Minibinder mutations against Xanthomonas FlgN

The target is the flagellar protein FlgN from Xanthomonas.

Target sequence: MDETQALRAELKDLREMVDILMGRLNGLHQVVQQFALDRENPTEVLMRHLDDAAERSAADMLQSPLSDATRDEHLRVCREIVGFLNNARLQLQKDSGLQPPLERGLPGMK

Starting binder: KSEDEEEEKKIVESKVKPIQKKMRSLAKLLFEVFFERKKKSDDDDDDLVAFLIPRFLKTFSFLVEVVKYVKKKIKKK

Here is the predicted structure of the unmutated complex.
């Protein structure tokens, strides 16, 4: 008897997953696009430009039919990348003074 | 009741095609950027690409699973 109710709930969950996926793709696309534009620029410039671009996109998205989940995930991805860039920059400063080897690879991996 | 299910199905279906297009566009852009970096042999920027590639692959895997679920739900009703 609740089969129809369960199907509706599954479709709503699927819609939420689709919205998150769209936001993640939008964020990753913006990051890669900004990296291409700033490929010859210092990391600090890339960080600033990415923050600015994400803020402009967030303002534009308030005037669009995109869901809150899509907007929030887009911003979360951009902030994650800015955080990665900042940590990598700070680690390079430390390594030039202390020389602990940093594995060149995926952030959050050893 | 049945119309609510059809409405939600249409909403989900209408979102899948733009997502697939965005995924292809992102894959193309990522390869163009990665290929350009390879030609320059710049090791410092390789860390960013190495950070992005696993996120791209996880997103692609998520997309594959979402598309599977959408097809199942549409095929059922």
């Amino acid at each position: 008897m609740d089969e129809t109710q369960a199907l509706r709930a599954e479709l709503k969950d699927l819609r939420e997953m689709v919205d998150i996926l769209m936001g993640r793709l939008n964020g990753l696309h913006q990051v890669v696009q900004q990296f291409a534009l700033d490929r010859e620029n210092p990391t600090e410039v890339l960080m600033r430009h990415l923050d600015d671009a994400a803020e402009r996109s967030a303002a534009d998205m308030l005037q669009s039919p995109l869901s809150d989940a899509t907007r929030d995930e887009h911003l979360r991805v951009c902030r994650e990348i800015v955080g990665f860039l900042n940590n990598a920059r700070l680690q390079l400063q430390k390594d030039s003074g202390l020389q602990p080897p940093l594995e060149r690879g995926l952030p959050g991996m050893k | 009741k049945s119309e609510d299910e059809e409405e939600e199905k249409k909403i989900v279906e209408s979102k899948v095609k733009p997502i697939q297009k965005k995924m292809r566009s992102l894959a193309k852009l990522l390869f163009e950027v990665f290929f350009e970096r390879k030609k320059k042999s710049d090791d410092d920027d390789d860390d960013l690409v190495a950070f992005l590639i696993p996120r791209f692959l996880k997103t692609f895997s998520f997309l594959v699973e979402v598309v599977k679920y959408v097809k199942k739900k549409i095929k059922k009703k």

Every structure and outcome here is a computed prediction, and none has been tested experimentally.

1. L26R, F51Y, L63M and V70I together are computed to be strongly unfavorable, so the starting binder remains the incumbent. The variant has no reliable placement on the target. Originally, binder L26 meets target L28 and H29, F51 meets target E80, I81 and F84, and L63 and V70 touch target leucines. Putting a charge at 26 may be costly, but the four changes can't be separated.

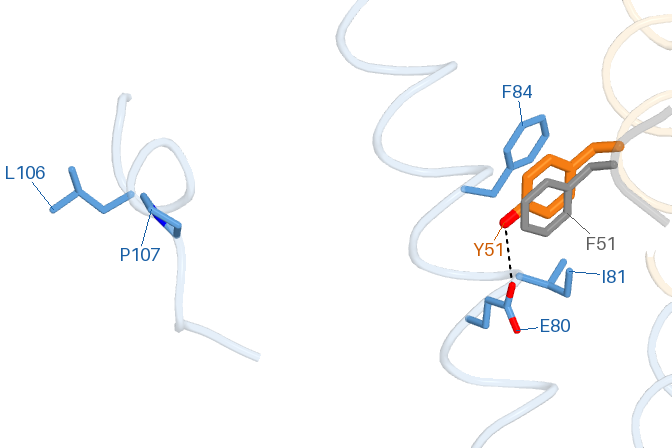
F51Y near target E80, I81 and F84, with the old side chain gray, the new one orange and target residues blue. The close-ups each come from a single predicted structure, whose polar contacts are dashed; the text counts only contacts that most of the models share.

2. E8M, K22Y, L26I and L48A come out unfavorable. Binder Y22 gains a hydrogen bond to target H29, and I26 trades target L28 for L25. However, M8 cannot keep the salt bridge to target R15, A48 no longer reaches target F84, and binder K15 loses its bridge to target D19. These losses plausibly outweigh the gains.

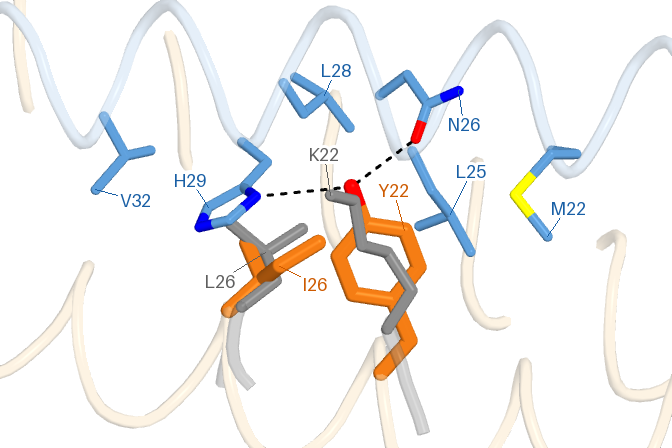
K22Y and L26I beside target M22, L25, N26, L28, H29 and V32.

3. The prediction for E8A, I19K, K40Y and L63V is strongly unfavorable, with no dependable bound structure. Binder E8 and K40 had formed salt bridges with target R15 and E40, and L63 had touched target L21. I19 had rested against target V18, L21 and M22, a greasy patch that probably suits lysine poorly.

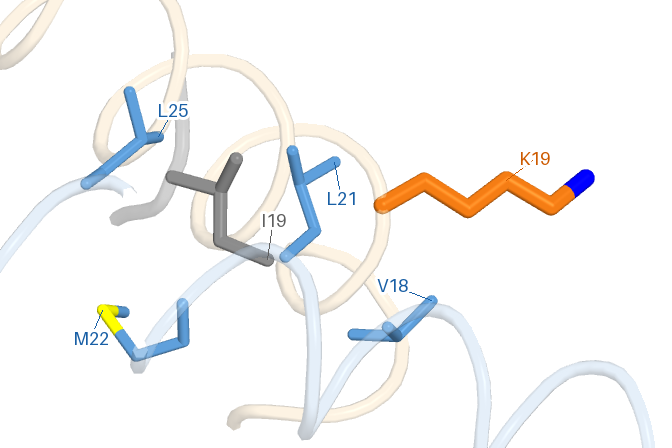
I19K overlaid on the earlier design's pose, with target V18, L21, M22 and L25.

4. D47L with K73I is computed to be strongly favorable and becomes the incumbent. Binder D47 only grazed target F84, whereas L47 reaches target A88. I73 gives up the lysine's salt bridge to target E10 but nestles against target L7, E10, L11 and L14. Both mutations put a hydrophobic side chain beside nonpolar target surface, which likely explains the gain, though their shares are unknown.

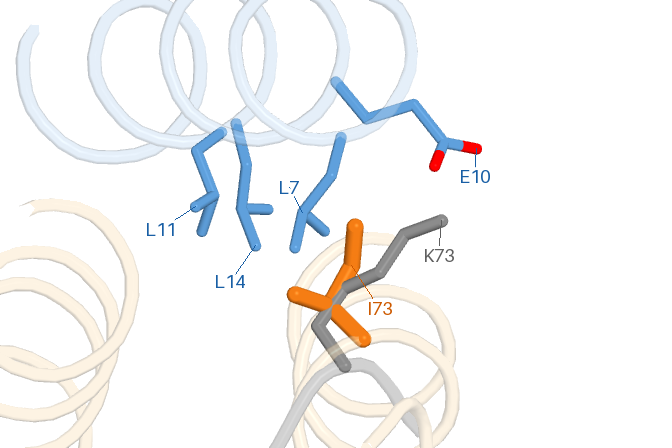
K73I among target L7, E10, L11 and L14.

5. P18M and E65K make essentially no computed difference and are not kept. Neither binder position had a lasting target contact. M18 now touches target M22, while K65 still finds no partner. Binder K22 meanwhile slips away from target H29, so small gains and losses may cancel.

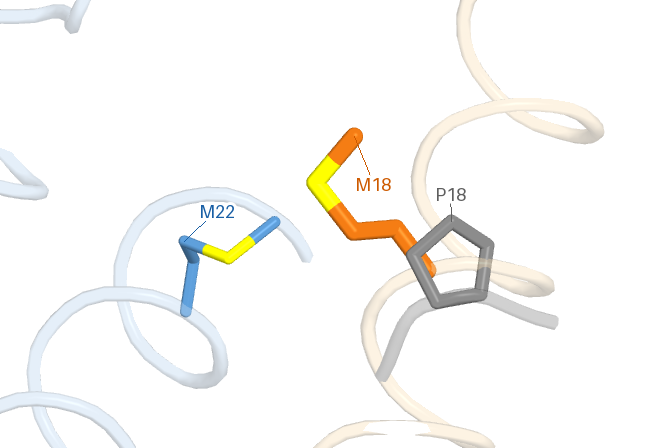
P18M next to target M22.

6. L52M plus F62Y is predicted to be about neutral, leaving the incumbent in place. Binder M52 swaps target V31 for L28 and V32. Y62 keeps the contacts with target M17 and L21 and hydrogen bonds to the M17 backbone, but loses target R24. Similar side chains seem to do similar work here.

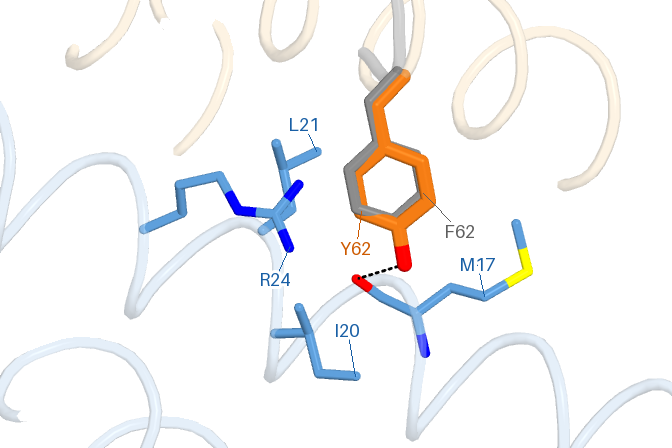
F62Y with target M17, I20, L21 and R24.

7. M23R and L29R prove strongly unfavorable in the calculation, which cannot place the binder with any certainty. In the incumbent, binder M23 touches target L25, and L29 touches target V32 and Q33. Two bulky, charged arginines are probably a poor match for this largely nonpolar stretch.

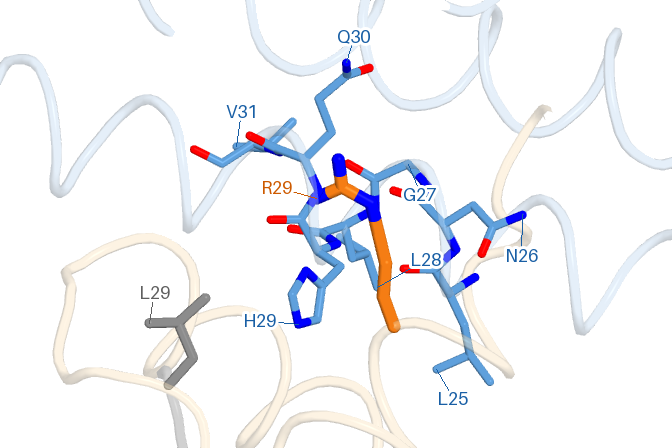
L29R overlaid on the earlier design's pose, near target L25, N26, L28 and H29.

8. With E5D and R37E, the computed result hardly moves, and the incumbent stays. The shorter binder D5 keeps the salt bridge to target R8 while letting go of target L7 and L11. E37 loses the arginine's contact with target F35. Those contacts look dispensable, or are offset by new ones such as binder F34 against target V32.

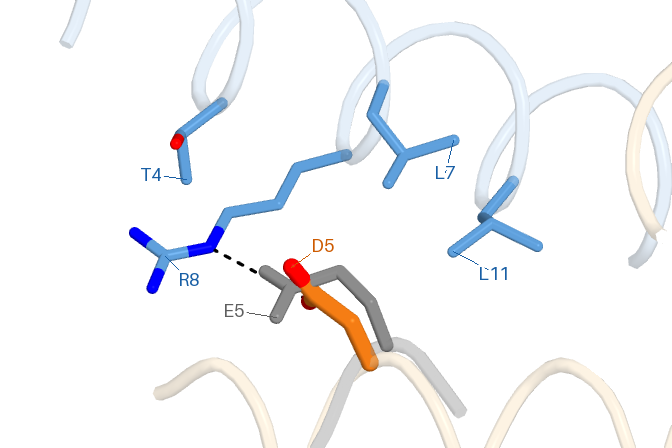
E5D near target T4, L7, R8 and L11.

9. V12W and K22T are computed to be very unfavorable. Binder V12 had fitted against target L14 and R15, but W12 makes no lasting contact, perhaps because it is too large. T22 retains only target L25, losing the long lysine's reach to target H29 and its hydrogen bond to target N26. Binder E5 also loses its hold on the target.

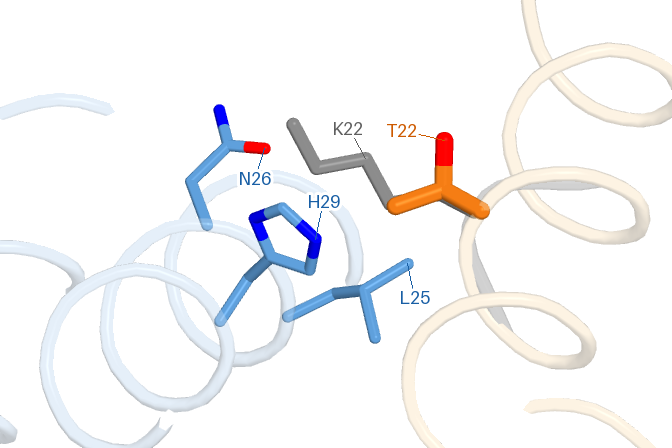
K22T facing target L25, N26 and H29.

10. E8K with K76F is also predicted to be strongly unfavorable. Binder E8 had paired with target R15, which a lysine would be expected to repel, and K8 only brushes target L7 and L11. F76 loses both target L7 and the salt bridge to target E10. Binder E7 picks up target R15, apparently without making up the loss.

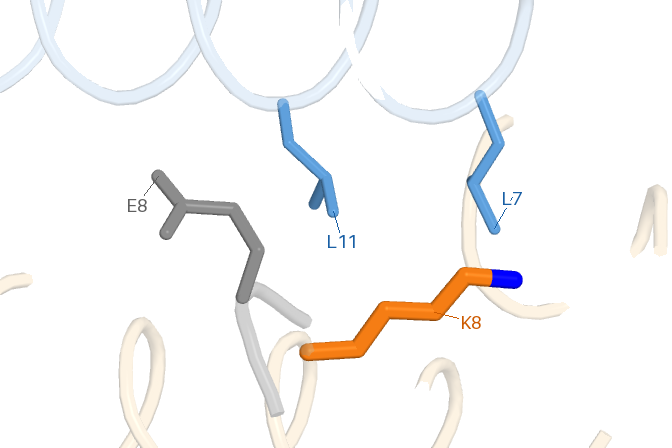
E8K near target L7 and L11, with the old binder overlaid on the new pose.

11. For K15V, L30D, V33W and L63M, the computed outcome is strongly unfavorable, and no trustworthy complex emerges. Valine cannot replace binder K15's salt bridge to target D19. D30 puts a charge where leucine touched target V32, and W33 adds bulk where valine fitted against target V32, F35 and A36. Any of these, or the change at 63 beside target L21, could contribute.

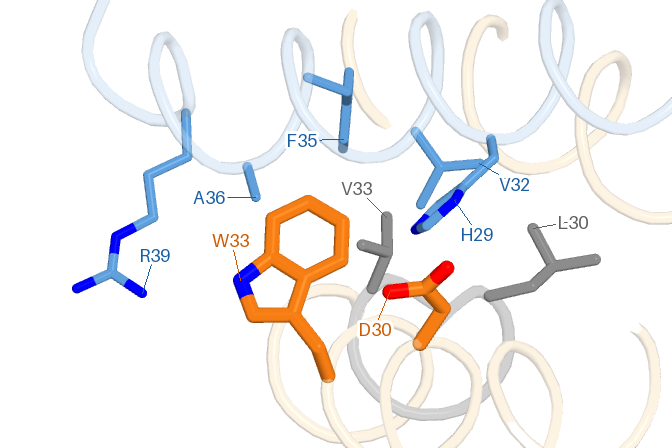
V33W and L30D by target H29, V32, F35, A36 and R39.

12. K15R, D44V, D45L and R55N are computed to be unfavorable. Binder R15 keeps the bridge to target D19 and adds target M22, though it still sits near the like charge of target R15. V44 gains contact with target T43 and L92, and L45 with target F35. The clearest loss is binder R55's salt bridge to target E80, a possible cause of the decline.

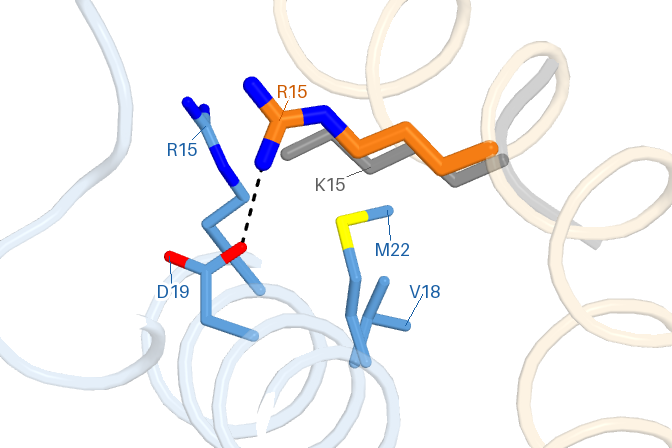
K15R with target R15, V18, D19 and M22.

13. K1E, K22E, L29V and K76R give a strongly unfavorable prediction. Binder position 1 stays marginal, and R76 preserves the bridge to target E10 while losing target L7. E22 hydrogen bonds to target H29 but abandons target L25 and N26, and the smaller V29 loses target Q33. Thinner coverage of this central region is a plausible explanation.

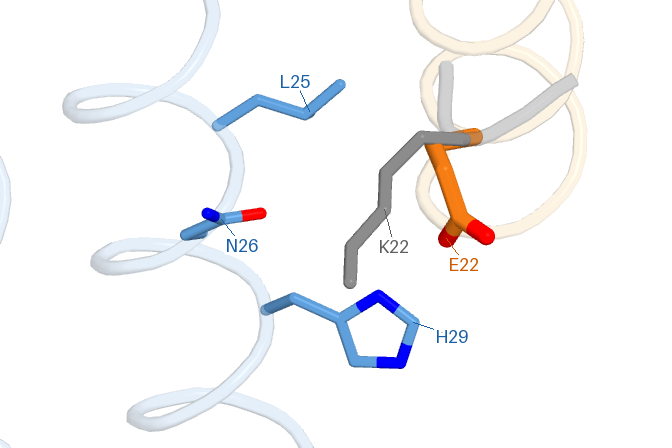
K22E opposite target L25, N26 and H29.

14. K1A, I19V, L26F and L48M are computed to be favorable, making this the new incumbent. Binder F26 keeps the leucine's contacts with target L28, H29 and V32 and adds target L25. M48 extends from target F35 to I81. V19 holds target L21 and M22 but drops V18, and A1 hardly meets the target. Broader hydrophobic coverage at 26 and 48 may be the benefit, although no mutation is tested alone.

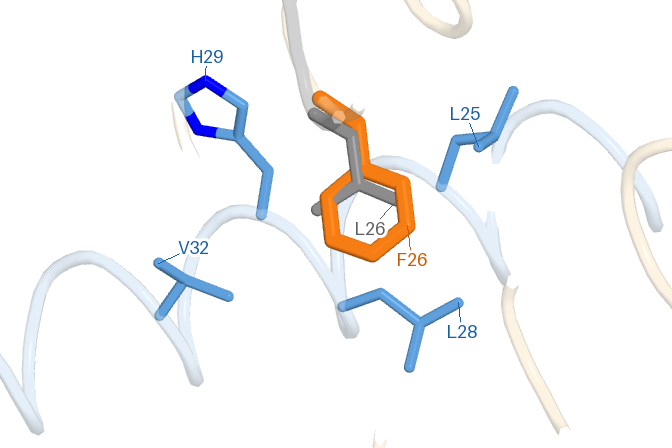
L26F against target L25, L28, H29 and V32.

15. V16A, F26Y, F51S and V66L turn out strongly unfavorable in the prediction. Binder 16 remains peripheral, and L66 adds target V18. Y26, however, loses target V32, and S51 merely skims target F84 where phenylalanine covered target E80, I81 and F84. Removing that ring seems the likeliest problem, with the hydroxyl at 26 another candidate.

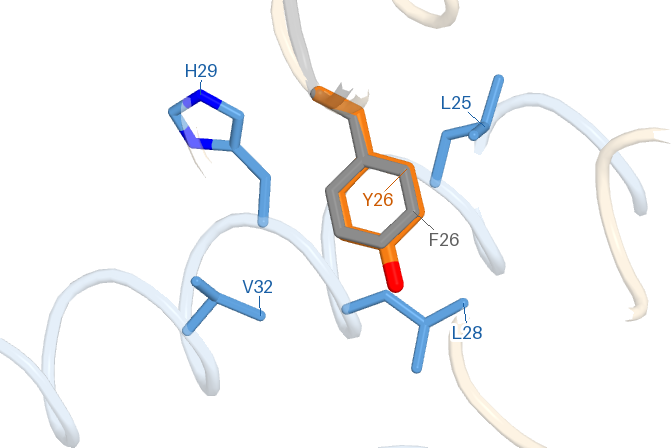
F26Y alongside target L25, L28, H29 and V32.

16. V19I with F51V is computed to be unfavorable. Binder I19 regains target V18, while V51 keeps only target F84, losing E80 and I81. Binder E8's bridge to target R15 also disappears. Since earlier incumbents carried I19, the smaller side chain at 51 is the stronger suspect.

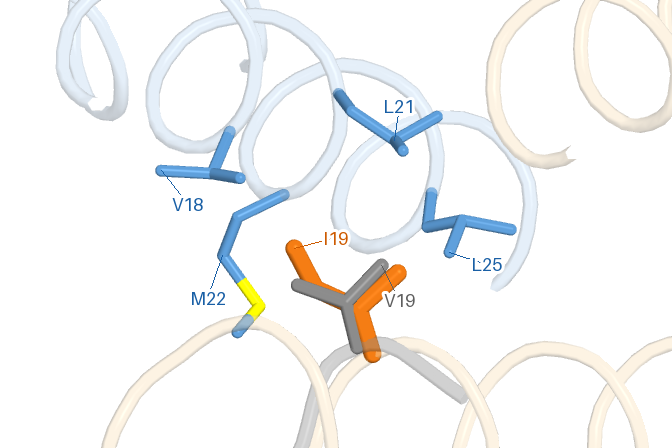
V19I beside target V18, L21, M22 and L25.

17. E5M, I11L, F62M and I73L are computed to be roughly neutral and are not adopted. Binder M5 still touches target L7, R8 and L11 without the salt bridge, L11 stays peripheral, and M62 keeps target M17 and L21. L73 retains only target L11, and binder K76 loses its bridge to target E10. The contacts don't explain why these losses cost so little.

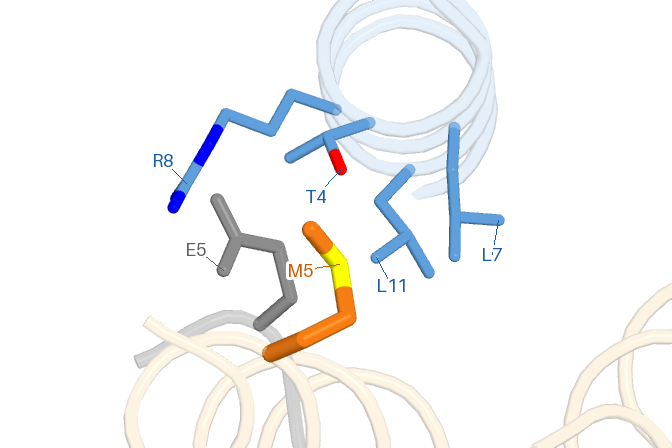
E5M near target T4, L7, R8 and L11.

The overall best is design 14, carrying K1A, I19V, L26F, D47L, L48M and K73I. It is computed to be far more favorable than the start, with a confidently predicted interface.

Final binder: ASEDEEEEKKIVESKVKPVQKKMRSFAKLLFEVFFERKKKSDDDDDLMVAFLIPRFLKTFSFLVEVVKYVKKIIKKK

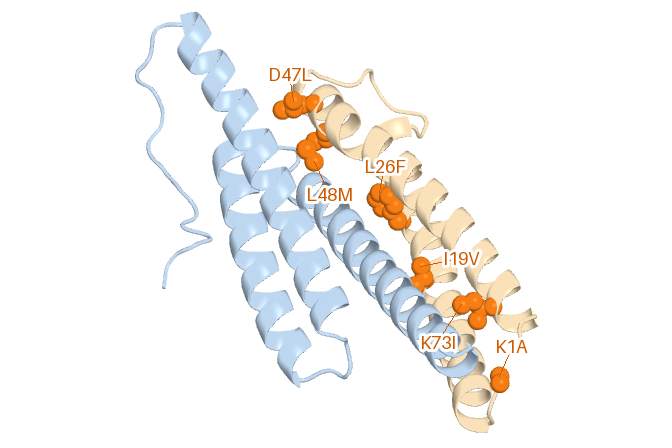
The final complex, with the target pale blue, the binder pale orange and side chains that differ from the start as orange spheres.

For this target, the predictions favor two binder helices covering a long hydrophobic strip. Binder 73 suits an aliphatic residue near target L7, L11 and L14, as does 47 near target F84, L85 and A88. Phenylalanine suits binder 26, over target L25, L28 and V32, and binder 51, over target I81 and F84. Methionine at binder 48 spans target F35 and I81. Compact hydrophobic residues fit binder 12, 19 and 33, with methionine at 23 and leucine at 29, while 62 appears to accept phenylalanine, tyrosine or methionine.

Around that strip, the favored designs pair binder E8 with target R15, binder K15 with target D19 and binder R55 with target E80. Binder K22 supplies a long side chain that hydrogen bonds to target N26.

The predictions argue against charges at binder 19, 23, 26, 29 or 30, tryptophan at 12 or 33, small residues at 51, shorter ones at 22 and charge reversal at 8. All of these were tried alongside other mutations, so each position's role remains an inference.